# An antibody Fv against the small subunit of acetolactate synthase II

A surface crowded with arginine and lysine is awkward to bind. The charged tips are well solvated and costly to bury, while the stems behind them are nonpolar and flexible. This site on the acetolactate synthase II small subunit from Gammaproteobacteria mixes such side chains with a few acidic and hydrophobic ones, mostly on helices and loops. All structures and binding effects described here are computed, and none has been measured.

Target sequence: MRYQFEMTLRRAEGALVRVLGTTERRGFRPLTFEGAAGEDDDRWSLRMTVEGDRAASALQGQLAKLYDCLSVEVQPCR

Starting Fv: VH: QVQLVQSGAEVKKPGASVKVSCKASGYTFTNYGIHWVRQAPGQGLEWMGYIDRGSGDTKYNEKFKGKATMTSDTSASTAYMELSSLRSDDTAVYYCARDSFLNPYTLEYWGQGTTVTVSS VL: DIVMTQSPSTLSASVGDRVTITCKASQSIDDNLAWYQQKPGKAPKLLISDASTLQSGVPSRFSGSGSGTEFTLTISSLQPDDFATYFCQQTDTTPLTFGQGTKLEIK

Predicted starting complex, target first:
Amino acid sequence: MRYQFEMTLRRAEGALVRVLGTTERRGFRPLTFEGAAGEDDDRWSLRMTVEGDRAASALQGQLAKLYDCLSVEVQPCR
Amino acid sequence: QVQLVQSGAEVKKPGASVKVSCKASGYTFTNYGIHWVRQAPGQGLEWMGYIDRGSGDTKYNEKFKGKATMTSDTSASTAYMELSSLRSDDTAVYYCARDSFLNPYTLEYWGQGTTVTVSS
Amino acid sequence: DIVMTQSPSTLSASVGDRVTITCKASQSIDDNLAWYQQKPGKAPKLLISDASTLQSGVPSRFSGSGSGTEFTLTISSLQPDDFATYFCQQTDTTPLTFGQGTKLEIK
């Protein structure tokens, strides 16, 4: 099952690594990872497509706990 | 090696305040949060809140809002917790603990604890 | 608040025994559970995160299982160093909450 996550992160050391590390540790495989720094604030805007057999809410809950995470939304792909 | 070294035991009278320190070493201080947990004599563990060292944001257990104030000094790699208006039922061991890199609610390393005794 | 209930409160066992400690959550917490060991006068030590992930440096005789509302900590062959109090903690939602503890005593 494939899911698209959209996140806003605080720009902190390790923020992107924590997102990817959490994703893989929870048994999801990243397929795409696209992000950009905001111009006039200290944030990352992030879109990630993942594949996994677990419910997307399990990953969403883990990502939402990260200190860096300001928001996280998920939609199924297709 | 990750270490959290807390300040020494304190004996206080009711109405006083106390500030407990937690000095961190062996890791990048700004990449983790510091949590505070208390253990009253003969009792279990009670989470008081955390301070995120990257942002300085705090989250308090509602039970301790107004009682506890959590701060940090990044240049000293030190977290602090101040308890105000002490009462005898604030007598406990207070622990600081560092969370894990991938899970901020899991308490991976702990300080040795600071005993605060409140008696008249 | 999520209430964590451990059983038994006290467990007596001998070196070499297999022991199991149970932790129940008042609502589903998926696999968001940690186990800690605490010896008298010492800080707690993390044993297991995410219900089943063994912390580095923790002996392999410790294992965890469960999801949802029921979780177990198992020690496959009890050693003298394992006599302590064990706490579960939900890592799902603030305020973070602990079980009341299980004291593991030598028989």
């Amino acid at each position: 099952m494939r899911y698209q996550f959209e996140m806003t992160l605080r720009r902190a050391e390790g923020a992107l690594v924590r997102v990817l590390g959490t994703t893989e540790r929870r048994g999801f495989r990243p397929l795409t990872f696209e992000g950009a720094a905001g111009e006039d604030d200290d944030r990352w805007s992030l879109r990630m497509t993942v594949e996994g057999d677990r419910a997307a809410s399990a990953l969403q809950g883990q990502l939402a706990k990260l200190y860096d995470c300001l928001s996280v939304e998920v939609q199924p792909c297709r | 090696q990750v270490q959290l070294v807390q300040s020494g035991a304190e004996v206080k009278k009711p109405g006083a305040s106390v500030k407990v320190s937690c000095k961190a070493s062996g890791y990048t201080f700004t990449n983790y949060g510091i949590h505070w947990v208390r253990q009253a004599p003969g009792q279990g563990l009670e989470w008081m809140g955390y301070i995120d060292r990257g942002s300085g944001d705090t989250k308090y257990n509602e039970k301790f809002k107004g009682k506890a104030t959590m701060t940090s000094d990044t240049s000293a790699s030190t977290a602090y917790m101040e308890l105000s208006s002490l009462r005898s039922d604030d007598t406990a061991v207070y622990y600081c603990a560092r969370d894990s890199f991938l899970n901020p609610y899991t308490l991976e390393y702990w300080g040795q604890g600071t005993t605060v005794t409140v008696s008249s | 608040d999520i209430v964590m209930t451990q059983s038994p409160s006290t467990l007596s066992a001998s070196v070499g025994d297999r022991v199991t400690i149970t932790c129940k959550a008042s609502q589903s917490i998926d696999d968001n559970l940690a186990w800690y060991q605490q010896k008298p006068g010492k800080a707690p030590k993390l044993l297991i995160s995410d219900a089943s992930t063994l912390q580095s440096g923790v002996p392999s005789r410790f294992s965890g299982s469960g999801s949802g509302t029921e979780f177990t900590l198992t020690i496959s062959s009890l050693q003298p160093d394992d006599f302590a109090t064990y706490f579960c903690q939900q890592t799902d939602t603030t305020p973070l909450t602990f079980g009341q503890g299980t004291k593991l005593e030598i028989k």

Binder residues carry the label VH or VL, and unlabelled residues belong to the target. Numbering runs sequentially along each chain and follows no antibody scheme. Each design is built from and compared with the reference, meaning the best design so far.

## The VH loops and their target partners

Design 1 makes the change VH D52→Y in CDR-H2, where the aspartate forms a salt bridge with target R10 and rests against Y67. The variant is predicted to bind more tightly. The tyrosine lies against both Y67 and D68 and hydrogen-bonds to D68, while VH N31 gains a backbone hydrogen bond to R18. Broader coverage of this target loop probably outweighs the lost ion pair. This design becomes the reference.

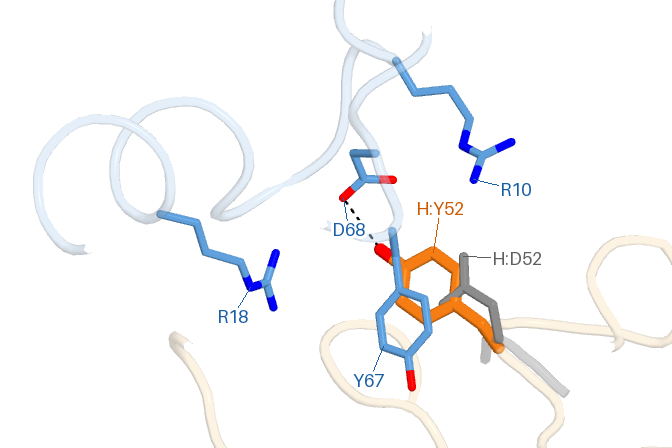
VH D52→Y with R10, R18, Y67 and D68, showing the old side chain in gray, the new one in orange and target residues in blue. Dashes in these pictures mark polar contacts in a single prediction; only those that persist from model to model count as bonds in the text.

Design 2 combines VH N31→L, VH R53→I and VH L102→G. The asparagine has its backbone bond to R18, the arginine only grazes A12, E13 and D68, and the leucine lies along a target helix at R18, G21 and R25. Predicted binding is about the same, so the reference stays. VH L31 keeps the backbone bond and adds contact with E13, VH I53 makes no lasting contact, and VH G102 has backbone hydrogen bonds to T22 and R25. Gains and losses may cancel, but this design cannot separate them.

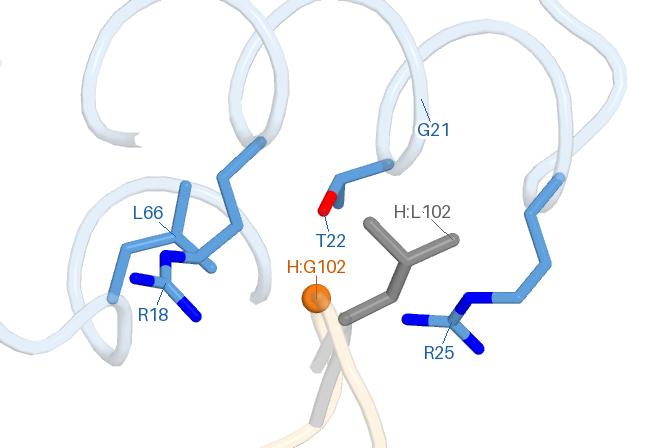
VH L102→G with target R18, G21, T22, R25 and L66.

## CDR-L2 and the base of CDR-H3

Design 3, VL D50→N, replaces a CDR-L2 aspartate that forms salt bridges with R25 and R26. By the model, it is about as likely to bind as the reference, and it is not kept. The asparagine hydrogen-bonds to R26, which suggests that a neutral polar partner is enough here.

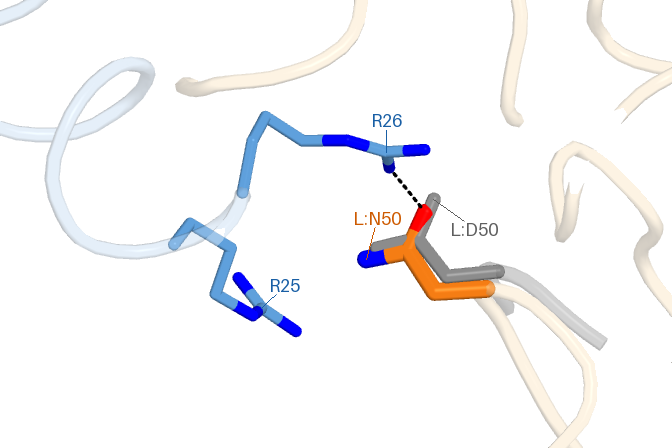
VL D50→N beside target R25 and R26.

In design 4, VH T106→I alters a CDR-H3 residue with no persistent target contact. Tighter binding is predicted, and the change is carried forward. The isoleucine makes no regular contact either. Elsewhere, VL N32 gains a hydrogen bond to K65 and VL D30 loses its salt bridge with R54. These shifts do not clearly explain the result, though an indirect effect on the loop's shape is possible.

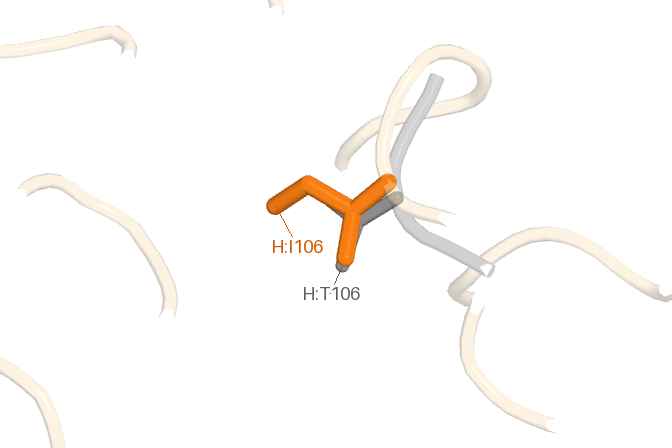
VH T106→I, with no target residue near enough to be drawn.

## Around target K65

Design 5 brings together VH N31→L, VH Y52→D and VH Y105→D. In the reference, these positions supply the backbone bond to R18, the contacts with Y67 and D68, and packing against K65, respectively. The combination is predicted to bind more weakly and is set aside. VH L31 keeps its bond and touches E13, VH D52 contacts only Y67, and VH D105 adds a salt bridge to its contact with K65. VH N103 gains a hydrogen bond to K65 and VL D30 pairs with R26 and R54, but VL N32 loses its bonds to Q62 and K65. Given design 1, removal of VH Y52 is a plausible cause, although the other changes may contribute.

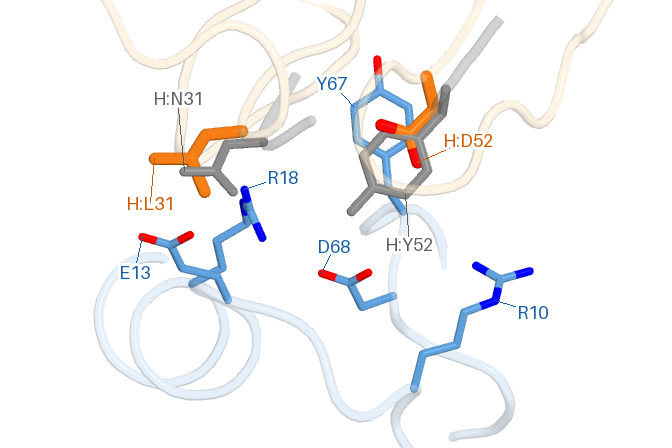
VH Y52→D and VH N31→L with target R10, E13, R18, Y67 and D68.

Design 6 lengthens an acid in CDR-L3 through VL D92→E, at a position that just brushes K65. The predicted binding is essentially unchanged, and the reference stands. Glutamate also only brushes K65, so the extra reach appears to add nothing.

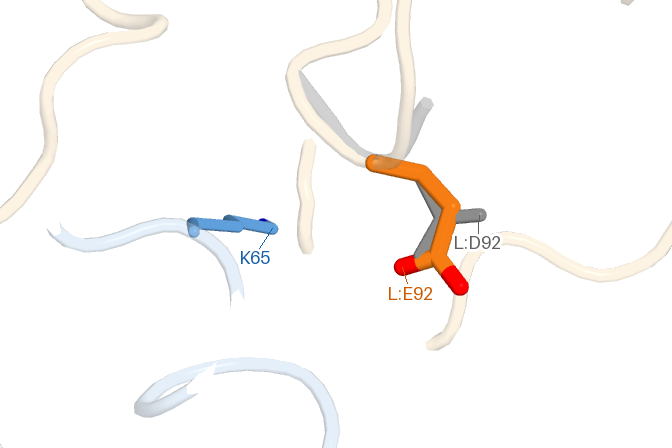
VL D92→E near target K65.

Design 7 changes the neighbouring residue, VL T91→Y, where threonine makes a backbone hydrogen bond to K65. By the model this variant is less likely to bind, so threonine stays. The hydrogen bond survives, leaving the result unexplained by target contacts. The large ring may fit poorly among the binder's own loops.

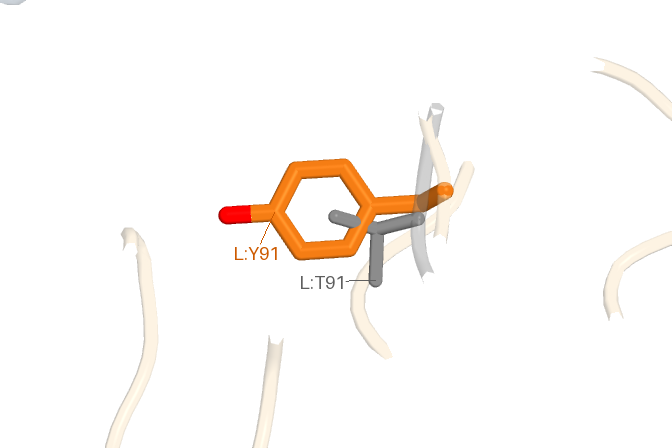
VL T91→Y, with no target residue close enough to appear.

## Facing the target helix and the Y67 loop

Design 8 is VH L102→F. The leucine sits against R18, G21 and R25 and has a backbone hydrogen bond to T22. The variant is predicted to bind about as tightly as the reference and is not adopted. Phenylalanine covers the same helical patch without the T22 bond, and VL D50 loses its salt bridge with R25. The patch seems to accept a larger hydrophobic group without rewarding it.

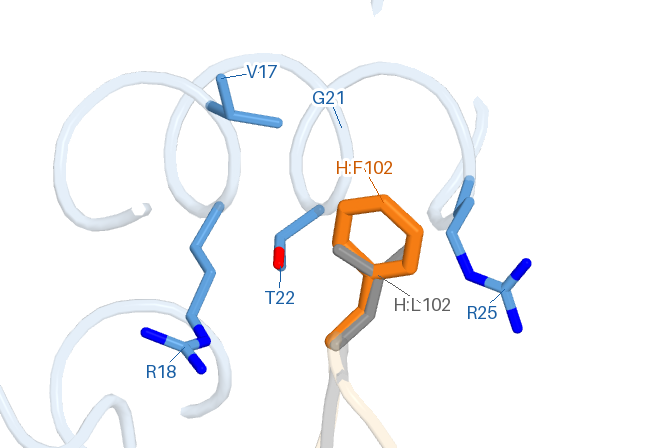
VH L102→F with target V17, R18, G21, T22 and R25.

Design 9 introduces VH G33→Y in CDR-H1, where the glycine lies at the very edge of contact with Y67. Much weaker binding is predicted, and the glycine is retained. The new ring presses against Y67 and hydrogen-bonds to its backbone, but VH H35 and VH D99 both lose their hydrogen bonds to that residue. VH D57 gives up a salt bridge with R10 and engages Y67 instead. The added bulk probably disrupts a polar pocket for which glycine leaves room.

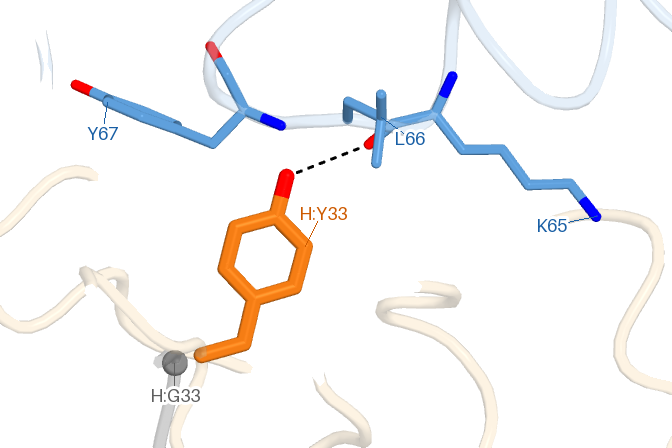
VH G33→Y with target K65, L66 and Y67.

In design 10, VH T28→S trims a methyl group from a CDR-H1 residue that has no stable contact with the target. The modelled likelihood of binding hardly moves, and the reference is unchanged. Serine skims E13 and VH R53 gains a salt bridge with D68, apparently to little effect.

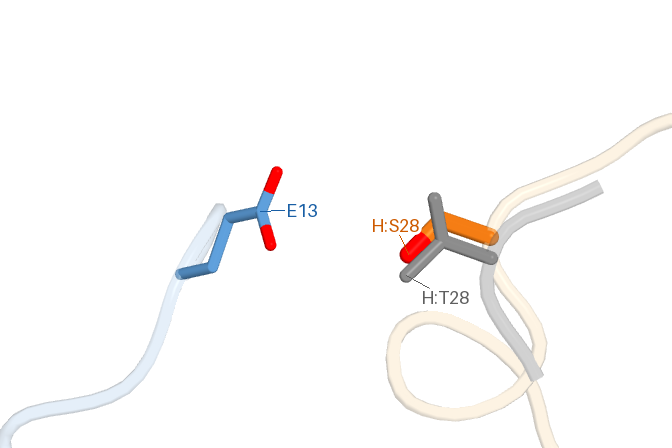
VH T28→S near target E13.

## CDR-H3 and neighbouring CDR-H1

Design 11 makes the change VH F101→L. The phenylalanine lies against V17 and R18 and makes a backbone hydrogen bond to R18. This variant is predicted to bind more weakly and is dropped. Leucine still touches R18 but loses V17 and the backbone bond, and VH N31 loses its own bond to R18. The ring's length and flat face likely help seat both loops against the helix.

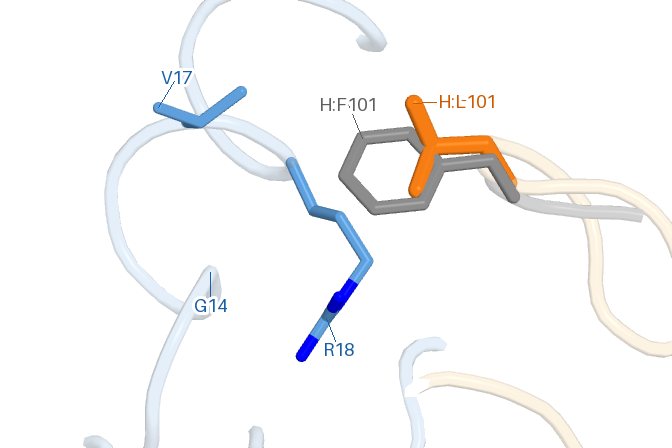
VH F101→L with target G14, V17 and R18.

Design 12, VH D99→Y, replaces an aspartate that both touches Y67 and hydrogen-bonds to it. By the model, the variant is far less likely to bind, and the aspartate stays. No reliable bound arrangement emerges, so new contacts cannot be described. A reasonable inference is that tyrosine removes a well-placed acceptor and crowds the space that Y67 occupies.

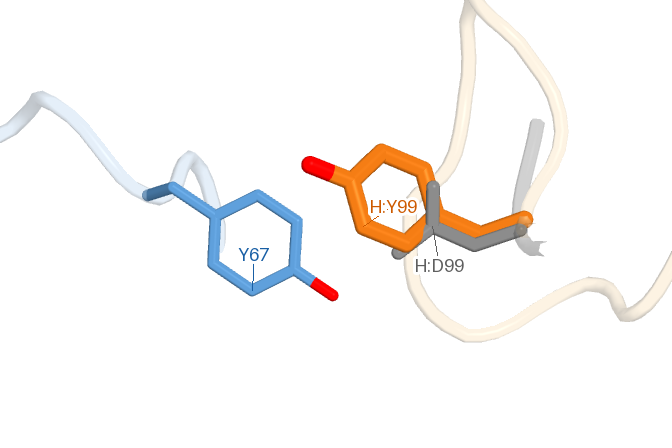
VH D99→Y with target Y67, the variant overlaid on the reference pose.

Design 13 swaps an amide for a carboxylate with VH N103→D, where asparagine makes only glancing contact with Q62 and K65. It is predicted to bind more tightly and becomes the reference. The aspartate forms salt bridges with R25 and K65, while VL N32 loses its hydrogen bond to K65. The likely advantage is a negative charge between two basic groups, with almost no change in size.

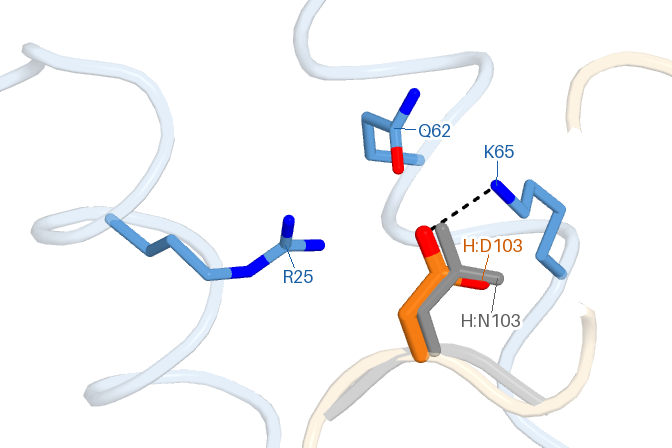
VH N103→D with target R25, Q62 and K65.

In design 14, VH F101→G removes the ring that covers V17 and R18, at a residue that also has a backbone bond to R18. Weaker binding is predicted, so the change is not kept. Glycine scarcely reaches R18, VH N31 loses its backbone bond, and VH R53 comes close to the like charge of R18. Together with design 11, this suggests that the ring's packing supports the surrounding hydrogen bonds.

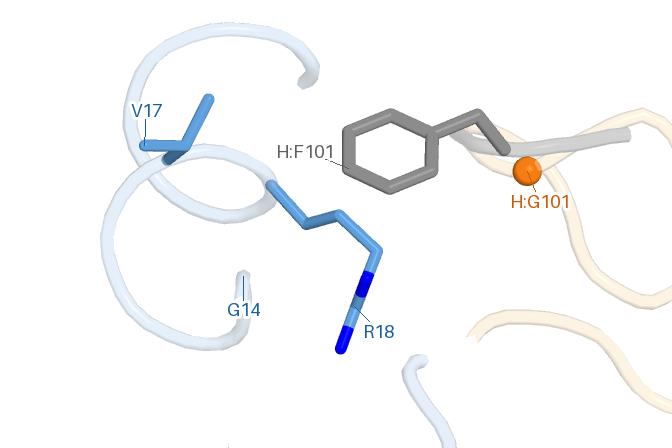
VH F101→G with target G14, V17 and R18.

Design 15 tests VH N31→Q, at the CDR-H1 position with the backbone bond to R18. The model leaves it about equally likely to bind, and the reference holds. Glutamine preserves that bond and both touches and hydrogen-bonds to E13. The new bond may do little more than replace those that the two groups make with water.

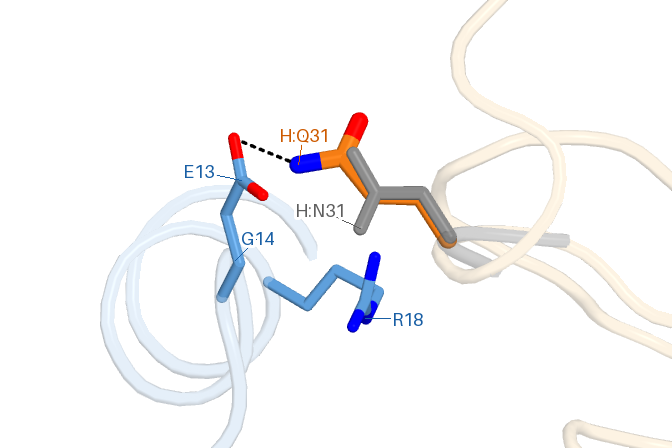
VH N31→Q with target E13, G14 and R18.

Design 16 makes VH L102→G alone, replacing the leucine that lies over R18, G21 and R25 and has a backbone bond to T22. It is predicted to bind more weakly, and leucine is retained. Glycine has backbone bonds to T22 and R25, which probably cannot make up for the lost nonpolar packing. The level outcome of design 2 may reflect its accompanying changes or its different reference.

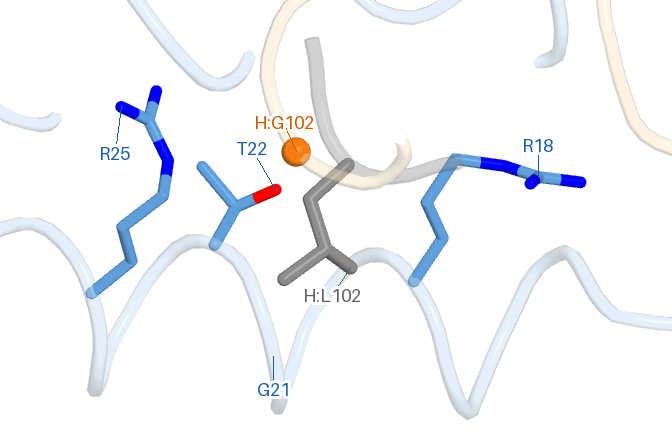
VH L102→G with target R18, G21, T22 and R25.

Design 17 combines VH N31→L, VH S100→D and VH Y105→F. The asparagine has the backbone bond to R18, the serine has no consistent contact, and the tyrosine rests on K65. The combination is predicted to bind more tightly, and all three changes are kept. VH L31 retains the bond and adds contact with E13, VH D100 forms a salt bridge with R25, and VH F105 stays against K65. VH D103 and VL D50 both lose their bridges to R25. A better-placed partner for R25 and added nonpolar contact could each help, but no change is isolated.

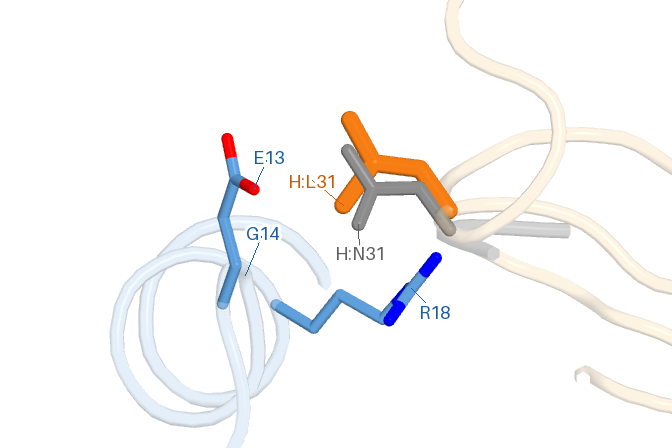
VH N31→L with target E13, G14 and R18.

## The whole interface

Design 17 is the best overall and, by the model, far more likely to bind than the starting Fv, with a confidently predicted interface. It carries VH N31→L, VH D52→Y, VH S100→D, VH N103→D, VH Y105→F and VH T106→I, with VL unchanged.

Final Fv: VH: QVQLVQSGAEVKKPGASVKVSCKASGYTFTLYGIHWVRQAPGQGLEWMGYIYRGSGDTKYNEKFKGKATMTSDTSASTAYMELSSLRSDDTAVYYCARDDFLDPFILEYWGQGTTVTVSS VL: DIVMTQSPSTLSASVGDRVTITCKASQSIDDNLAWYQQKPGKAPKLLISDASTLQSGVPSRFSGSGSGTEFTLTISSLQPDDFATYFCQQTDTTPLTFGQGTKLEIK

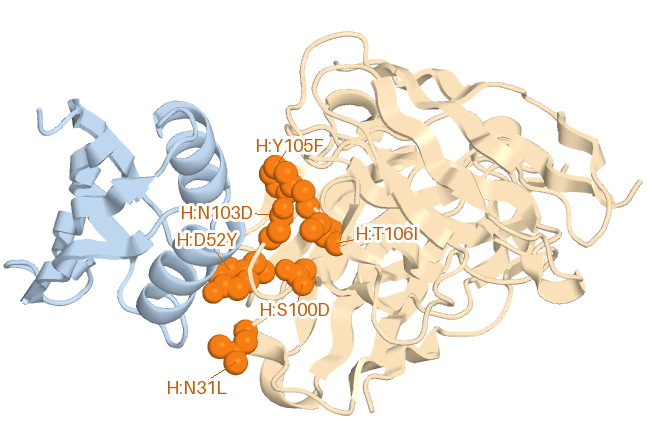
The final complex, with the target in pale blue, the binder in pale orange and side chains that differ from the start as orange spheres.

The predictions favor a close-fitting pocket for target Y67, with hydrogen bonds from VH H35 and VH D99, aromatic walls from VH Y50 and VH Y52, and room left by VH G33. Along the helix from V17 to R25, they favor phenylalanine at VH 101 and a sizeable hydrophobic residue, leucine or phenylalanine, at VH 102. Isoleucine is preferred to threonine at VH 106, for reasons the contacts leave open.

Around this core, the best design meets basic residues with acids. VH D103 pairs with K65, VH D100 with R25, VH D57 with R10, and VL D31 with R26 and R54, though only VH D103 among these is supported by a single change. An aromatic ring at VH 105 also lies against K65, and either an acid or an amide serves at VL 50.

The predictions argue against tyrosine's bulk at VH 33, VH 99 and VL 91, against shrinking VH 101 or stripping the side chain from VH 102, and against giving up the ring at VH 52 for a charge. Even on this basic surface, extra salt bridges do not guarantee tighter predicted binding.